# Fitting a minibinder to a four-helix bundle

A lone tyrosine lies among the aliphatic, polar and charged side chains of this binding site. It belongs to a four-helix bundle protein from the Terrabacteria group, the target for a 65-residue minibinder made of two helices and a connecting loop.

Target sequence: MNEDQLKERTKQLAIKSIQVVQDLPSDSTVQVLGRQLVRSATSVGANYRAACRARSGPEMLAKLGLVVEEADESQYWLELLAEVLNDRSDDFAPLHREFNEIVAICVASRKSLHRRLSETRGERE

Starting binder: MTLSELFEEFFAELMEAMREYREELERRGIPDFFDPREAERYLAPVSERFEERLDEFLRRQRRRQ

Co-folded model of the target and the binder:
Amino acid sequence: MNEDQLKERTKQLAIKSIQVVQDLPSDSTVQVLGRQLVRSATSVGANYRAACRARSGPEMLAKLGLVVEEADESQYWLELLAEVLNDRSDDFAPLHREFNEIVAICVASRKSLHRRLSETRGERE
Amino acid sequence: MTLSELFEEFFAELMEAMREYREELERRGIPDFFDPREAERYLAPVSERFEERLDEFLRRQRRRQ
């Protein structure tokens, strides 16, 4: 039943990020930050899906690395938005927290995968 | 069990551990807080179990070949 909850969760996070951006003021600087957030937030889910289809351990590690990078970048855009729109920090904090969790999960998984693949690779050769 | 199924279980368990961390933060009254070092304490046991299972899976696969 839980085929891949993280795939769905990253999709929903992207959707929520898009929705927050749609409600941003029309100020040009704010809109630039919003565009950056949408790009990075949607890339998180896209790269996670690619990691799930990876053909090799090294490919999976690389795709999970991209997930981490895009999630961290998304947090940066949210931090900037919260500073610029300090009366709306409650809109950004839950998203920031979600990206934190994605980063933590993916960092842990990359660490374990890298460690075991390095060991297995040496033994196979 | 396939290698893909093993990784799916791993991610599901990491997510459950992170849910436990979230619940702890709520009990402390700081639900929006996040400390990577605290999070790792919840994730590490899951990672250790996964590494053991992956080692066993790989050993069985080699013996069958």
């Amino acid at each position: 039943m839980n085929e891949d909850q993280l795939k769905e969760r990253t999709k929903q996070l992207a959707i929520k990020s898009i929705q927050v951006v749609q409600d941003l003021p029309s100020d040009s600087t704010v809109q630039v930050l919003g565009r950056q957030l949408v790009r990075s937030a949607t890339s998180v889910g896209a790269n996670y899906r690619a990691a799930c289809r990876a053909r090799s351990g090294p490919e999976m590690l690389a795709k999970l690395g991209l997930v981490v990078e895009e999630a961290d970048e998304s947090q940066y855009w949210l931090e900037l938005l919260a500073e610029v729109l300090n009366d709306r920090s409650d809109d950004f904090a839950p998203l920031h927290r979600e990206f934190n969790e994605i980063v933590a999960i993916c960092v842990a998984s990359r660490k374990s995968l890298h460690r075991r693949l390095s060991e297995t690779r040496g033994e196979r050769e | 069990m396939t290698l893909s199924e093993l990784f799916e279980e791993f991610f599901a368990e990491l997510m459950e551990a992170m849910r436990e961390y979230r619940e702890e933060l709520e009990r402390r009254g700081i639900p929006d807080f996040f400390d990577p070092r605290e999070a790792e304490r919840y994730l590490a046991p899951v990672s250790e179990r996964f590494e053991e299972r992956l080692d066993e899976f790989l050993r069985r696969q080699r013996r069958r070949q």

Every structure and every shift in binding here comes from computation, not experiment. Each round tests one or more swaps against the parent sequence, the best design so far, and only a variant that improves on it takes its place.

## Round 1: E40K and L58M

With E40K and L58M in the binder's second helix, predicted binding is greatly reduced. In the parent, Glu40 forms a salt bridge with target Lys111, while Leu58 only grazes target Thr120. The variant has no reliable bound structure. Repulsion between the lysines is a plausible cause, but neither swap is tested alone.

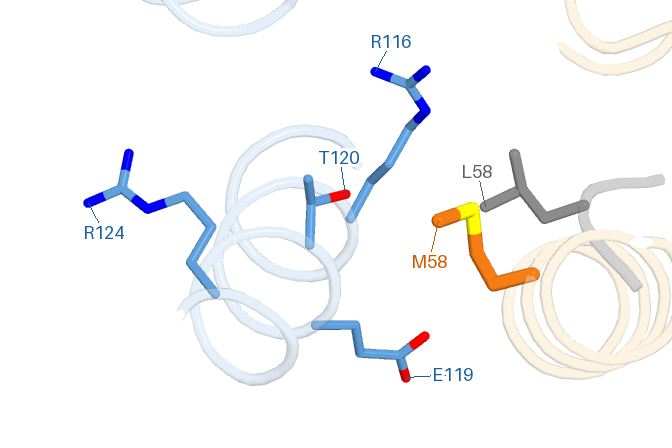
L58M beside target Arg116, Glu119, Thr120 and Arg124, with the old side chain gray, the new one orange and target residues blue. In every panel, a dashed line is a polar contact in that particular model; the text follows the consensus of the predictions, so the two can differ.

## Round 2: L58Y

The L58Y variant is predicted to bind better. Where leucine hardly reaches the target, tyrosine rests against target Arg116 and Leu117. The larger ring probably fills space that leucine leaves open toward the end of the second helix. Tyr58 joins the parent sequence.

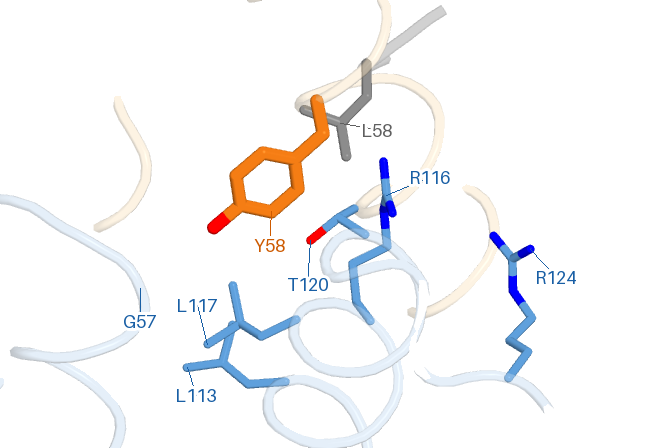
L58Y with target Leu113, Arg116, Leu117 and Thr120.

## Round 3: F10M, M18E and D32N

Together, F10M, M18E and D32N underperform in silico. On the first helix, Met10 keeps the contact with target Ser109, and Glu18 gains a salt bridge to target Arg9 but sits beside the like-charged target Glu101. In the loop, Asn32 keeps target Ala93 and loses Pro94. A charge may suit the surface around target Ile105 less well than methionine does, though the blame cannot be assigned.

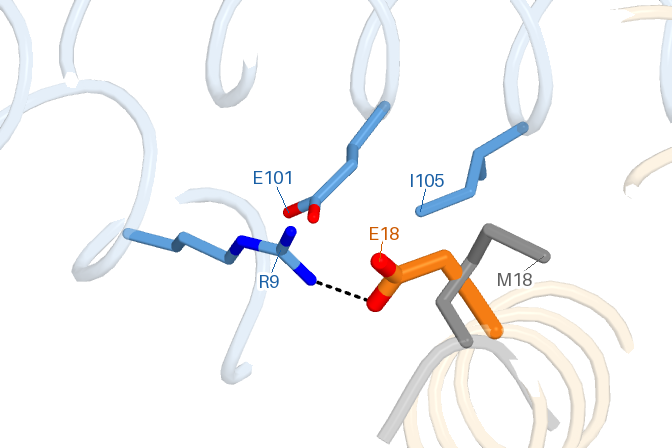
M18E among target Arg9, Glu101 and Ile105.

## Round 4: F33L

The loop swap F33L reduces predicted binding. Phe33 merely brushes target Arg97, and leucine makes no lasting contact, while binder Asp32 trades its contact with target Ala93 for a salt bridge to that arginine. These contacts do not readily explain the loss.

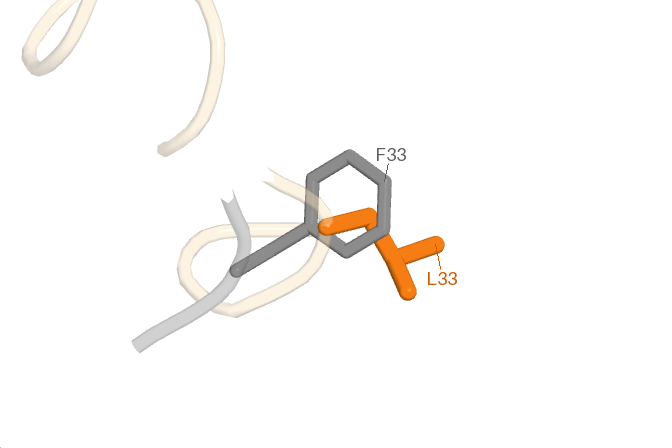
F33L, with no target residue near enough to draw.

## Round 5: R22A

With R22A, the design is predicted to bind worse. Arg22, on the first helix, pairs with target Glu101 despite lying near the positive target residues Arg9 and Arg97. Alanine scarcely reaches the glutamate, so losing the salt bridge seems to cost more than relieving the repulsion returns.

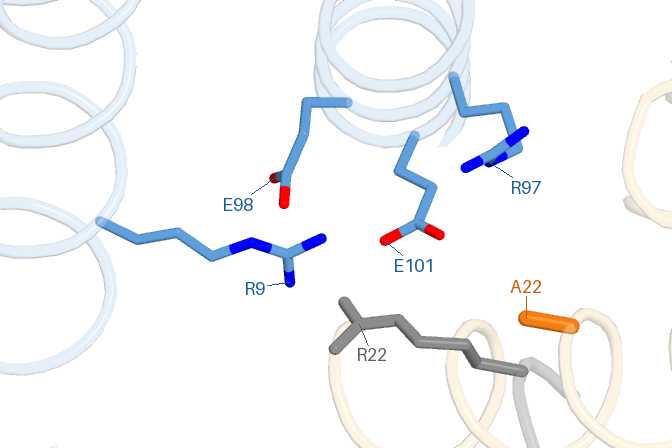
R22A facing target Arg9, Arg97, Glu98 and Glu101.

## Round 6: M18W, R22L and D55E

The combination of M18W, R22L and D55E underperforms badly in silico and cannot be placed on the target with confidence. In the parent, Met18 lies against target Glu101 and Ile105, Arg22 pairs with that glutamate, and Asp55 pairs with target Arg116. Added bulk, lost charge or a longer acid could each be at fault.

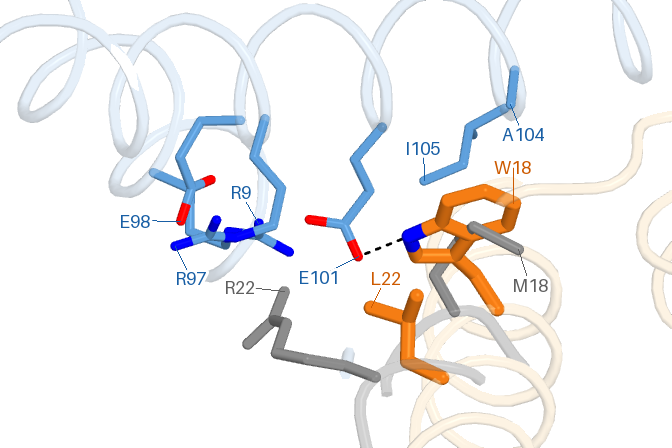
M18W and R22L near target Arg9, Arg97, Glu101 and Ile105.

## Round 7: E8D, R22E and L43T

Predicted binding falls steeply with E8D, R22E and L43T. Beforehand, binder Glu8 touches target Glu3, binder Arg22 pairs with target Glu101, and binder Leu43 covers target Ala104. The swaps shorten an acid, reverse a charge and put a smaller, polar residue at a hydrophobic contact. No dependable complex emerges to show which matters.

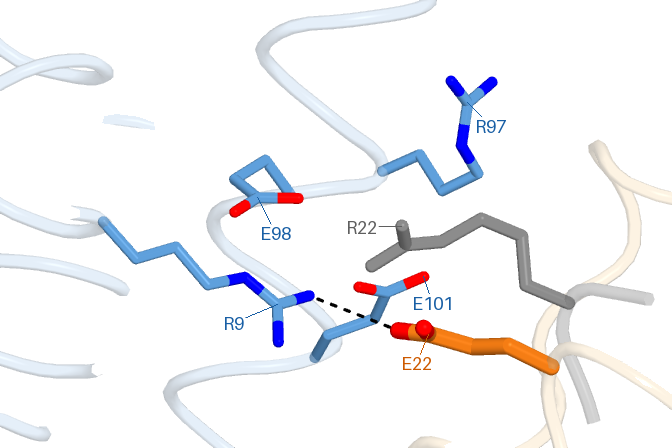
R22E with target Arg9, Arg97, Glu98 and Glu101.

## Round 8: F34Y and L54Q

The variant carrying F34Y and L54Q is predicted to bind far worse. In the parent, Phe34 in the loop lies across target Arg97, Asn100 and Glu101, and Leu54 on the second helix meets target Leu113 and Arg116. Both swaps add polar groups that may be costly to bury, but the variant's placement is too uncertain to check this.

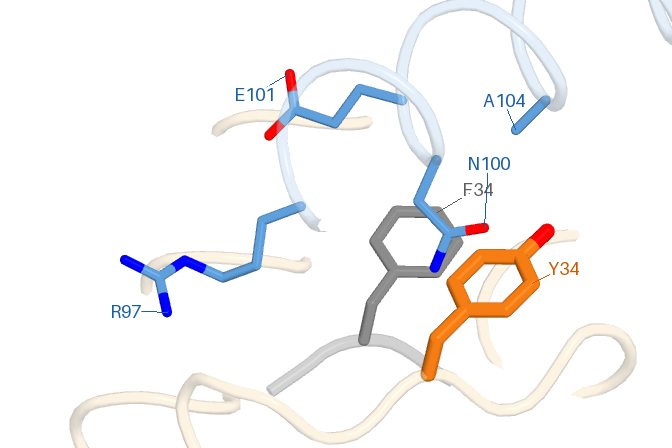
F34Y beside target Arg97, Asn100, Glu101 and Ala104.

## Round 9: P31A, D32N and L54Y

P31A, D32N and L54Y together outperform the parent in silico. Ala31 skims target Arg97 as proline did, and Asn32 lets go of target Ala93 and Pro94. Tyr54 keeps leucine's partners, target Leu113 and Arg116, perhaps covering them more fully with its ring. This round cannot divide the credit, and all three swaps are carried forward.

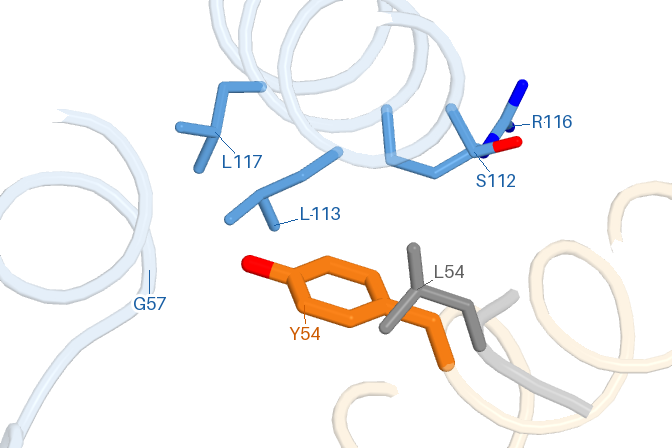
L54Y among target Ser112, Leu113, Arg116 and Leu117.

## Round 10: E51A

E51A sharply reduces predicted binding. Glu51, on the second helix, hydrogen-bonds to target Ser112 and forms salt bridges with target Arg115 and Arg116. Alanine keeps only some packing against Arg116. The carboxylate appears well matched to this cluster of hydroxyl and positive groups.

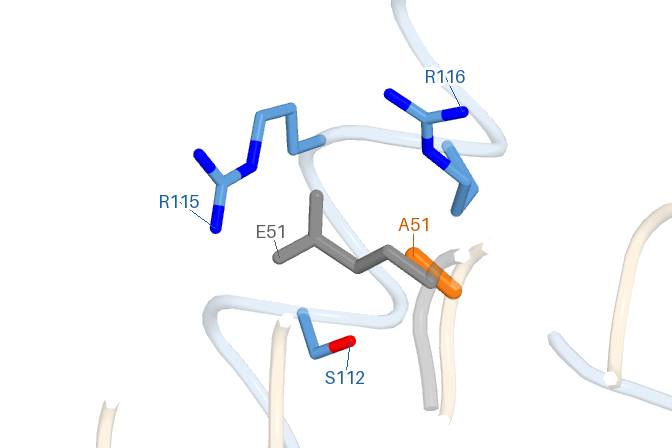
E51A opposite target Ser112, Arg115 and Arg116.

## Round 11: E8A, F10W and E51L

With E8A, F10W and E51L, the binder is predicted to bind worse. Position 8 stays peripheral, and Trp10 keeps target Ser109 but loses Ser112. Leu51 nestles against target Ser112, Leu113 and Arg116 without glutamate's polar bonds. That packing may explain why the loss is milder than with alanine, although the accompanying swaps cloud the comparison.

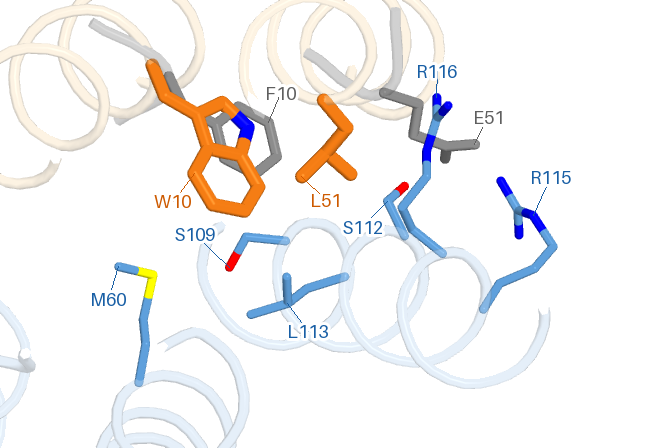
E51L and F10W with target Ser109, Ser112, Leu113, Arg115 and Arg116.

## Round 12: Y54L

The reversion Y54L underperforms by a wide margin in silico. Either side chain touches target Leu113 and Arg116, but with leucine, binder Ser47 loses its hydrogen bond to target Ser112 and binder Leu14 leaves target Ser109. Tyrosine may therefore help seat both helices. Tested in isolation here, it looks like a major source of the gain in round 9.

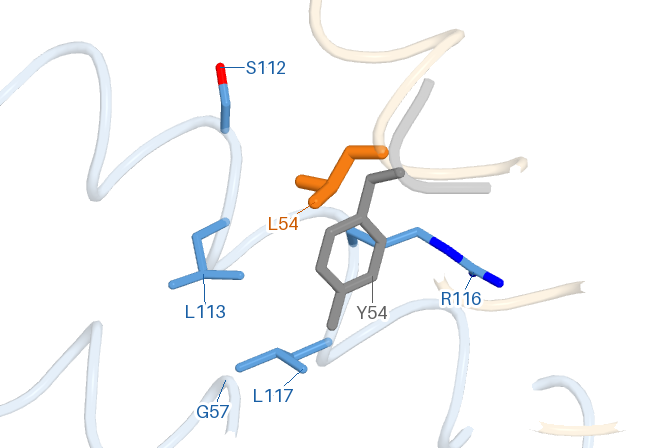
Y54L beside target Ser112, Leu113, Arg116 and Leu117.

## Round 13: F7M and M15L

Predicted binding is improved by F7M and M15L, both on the first helix. Met7 retains phenylalanine's contacts with target Met60 and Leu113. Leu15 keeps target Gln5, Leu6 and Arg9 and adds Ile105, suggesting that a branched side chain fits well between these target helices. Either swap could be responsible, and both enter the parent sequence.

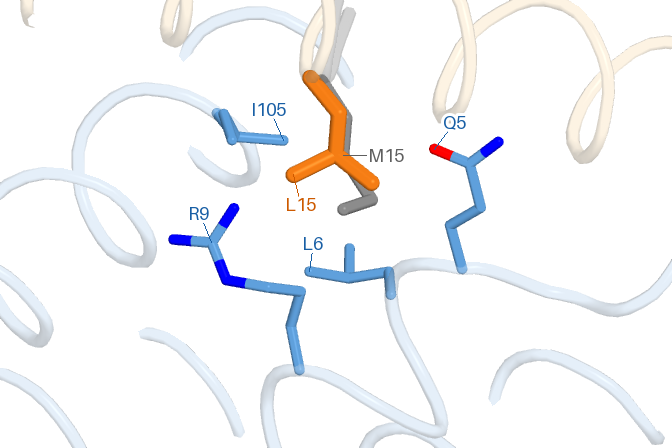
M15L among target Gln5, Leu6, Arg9 and Ile105.

## Round 14: L3F and F50I

Pairing L3F with F50I gives a design predicted to bind much worse. Leu3 is barely in contact, whereas Phe3 spreads over the target from Ala54 to Gly57 and onto Met60. Ile50 keeps target Ser112 but loses Leu113, binder Phe10 leaves target Ser109 and Ser112, and binder Glu51 loses its hydrogen bond. Removing the ring at 50 may unsettle its neighbours.

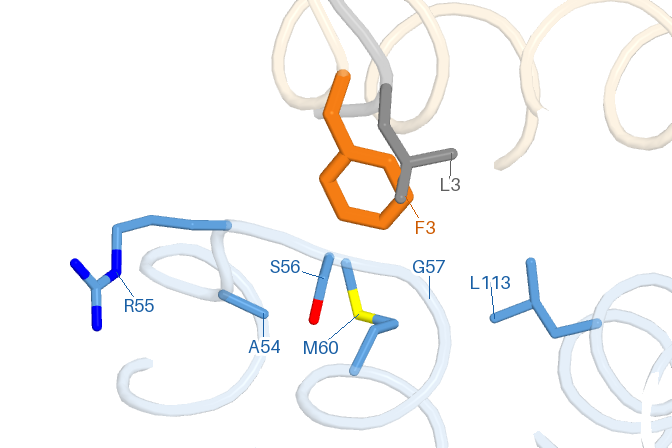
L3F near target Ala54, Arg55, Ser56, Gly57 and Met60.

## Round 15: M18L and N32W

M18L with N32W underperforms in silico. Leu18 keeps methionine's contacts with target Glu101 and Ile105. Trp32 extends the loop's reach from target Ala93 to Ala82, Phe92 and His96 as well, while binder Arg22 loses its salt bridge to target Glu98. The wider footprint brings no net benefit, and neither swap can be singled out.

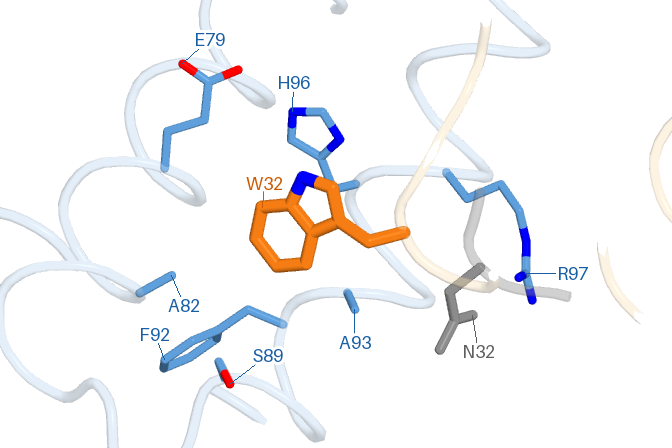
N32W beside target Ala82, Phe92, Ala93 and His96.

## Round 16: L3F and E52K

Predicted binding is essentially unchanged by L3F and E52K, so the parent stays. Phe3 firms up leucine's glancing contacts with target Ser56, Gly57 and Leu113 and adds Met60, while position 52 has no steady partner with either charge. L3F thus seems tolerated, pointing to F50I as the likelier problem in round 14.

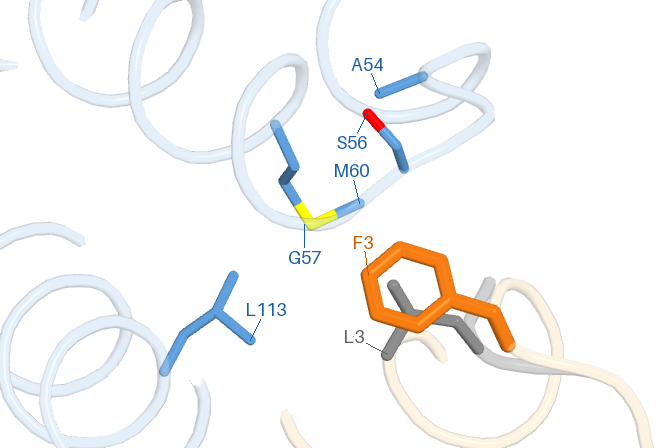
L3F with target Ser56, Gly57, Met60 and Leu113.

## Round 17: L43F and F50M

On the second helix, L43F and F50M greatly reduce predicted binding. Phe43 keeps target Ala104 and adds Ile105 and Ala108, but Met50 gives up target Ser112 and Leu113. Binder Tyr54 and Tyr58 also lose interactions with target Thr120. This again suggests a need for Phe50, although crowding at 43 remains possible.

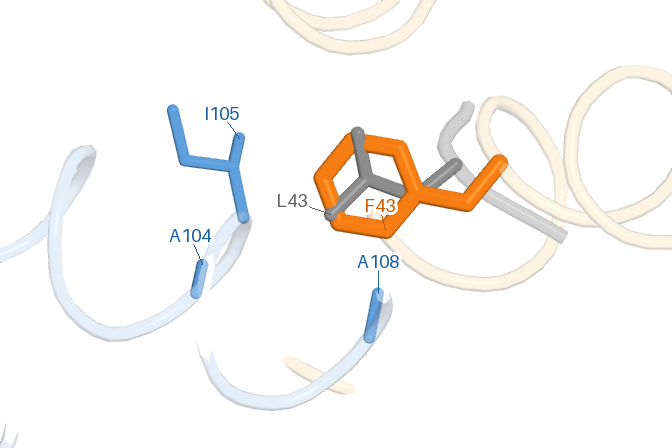
L43F facing target Ala104, Ile105 and Ala108.

## Round 18: R22E

R22E alone performs about as well as the parent in silico and is not kept. Arginine pairs with target Glu98 and Glu101; glutamate pairs instead with target Arg9 and Arg97. This mixed patch apparently offers either charge a partner, which alanine cannot exploit. The drop in round 7 therefore probably involves the other swaps, though the parent there is different.

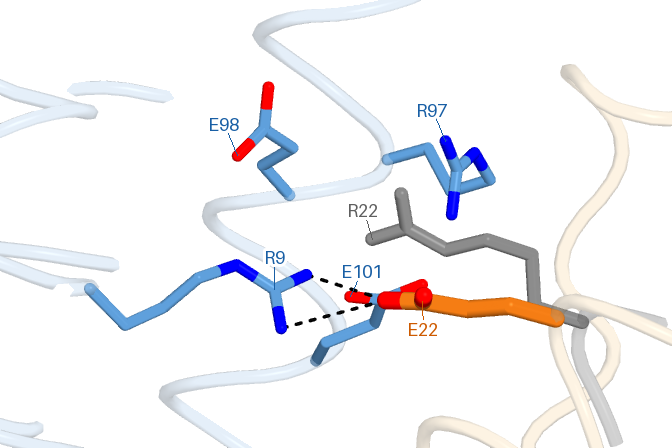
R22E amid target Arg9, Arg97, Glu98 and Glu101.

## Round 19: L3F, E9Q and F11L

L3F, E9Q and F11L leave predicted binding about level, and none is carried forward. Phe3 again settles around target Gly57 and Met60, and position 9 stays off the interface. Phe11 touches target Leu6, Tyr48, Leu64, Ile105 and Ser109, whereas leucine keeps only the tyrosine. The contacts leave it unclear why this costs so little, although Phe3 may compensate.

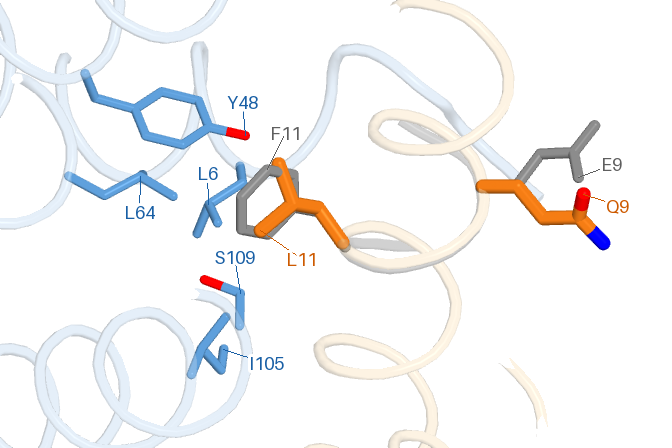
F11L and E9Q with target Leu6, Tyr48, Leu64, Ile105 and Ser109.

## The design with F7M, M15L, P31A, D32N, L54Y and L58Y

The best design overall is the one from round 13, which also inherits the swaps of rounds 2 and 9. It is predicted to bind far better than the starting binder, and its interface is modelled with confidence.

Final binder: MTLSELMEEFFAELLEAMREYREELERRGIANFFDPREAERYLAPVSERFEERYDEFYRRQRRRQ

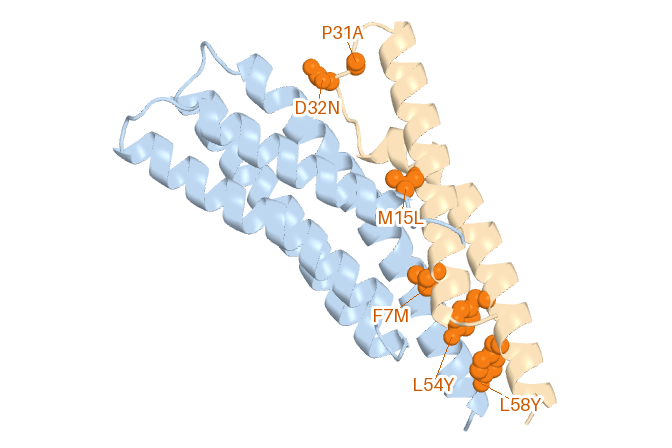
The whole final complex, with the target pale blue, the binder pale orange and side chains that differ from the start as orange spheres.

## What this target wants from a binder

The clearest predicted preferences concern the target's last helix, from Ser112 to Thr120. Opposite it, the predictions favor glutamate at binder position 51, to engage target Ser112, Arg115 and Arg116, and tyrosine over leucine at binder positions 54 and 58. Single swaps support each choice. Binder Phe50 also seems worth keeping, though that evidence comes from paired swaps, and binder Asp55 adds a salt bridge to target Arg116.

On the binder's first helix, the favored face is hydrophobic: Met7, Phe10, Phe11, Leu14, Leu15 and Met18 cover a target surface that includes Leu6, Tyr48, Met60, Ile105 and Ser109. Binder position 22 does best with a long charged side chain of either sign. Binder Phe34 and Leu43 extend the packing to target Asn100, Glu101 and Ala104, and phenylalanine is preferred to leucine at binder position 33 despite little direct contact.

The predictions argue against trimming binder positions 22 or 51 to alanine and against removing the rings at 50 or 54. More tentatively, they disfavor adding polarity to hydrophobic contacts or placing a positive charge opposite target Lys111. Extra bulk at the edges, at binder positions 3 and 32, adds contacts without improving predicted binding in any combination tried.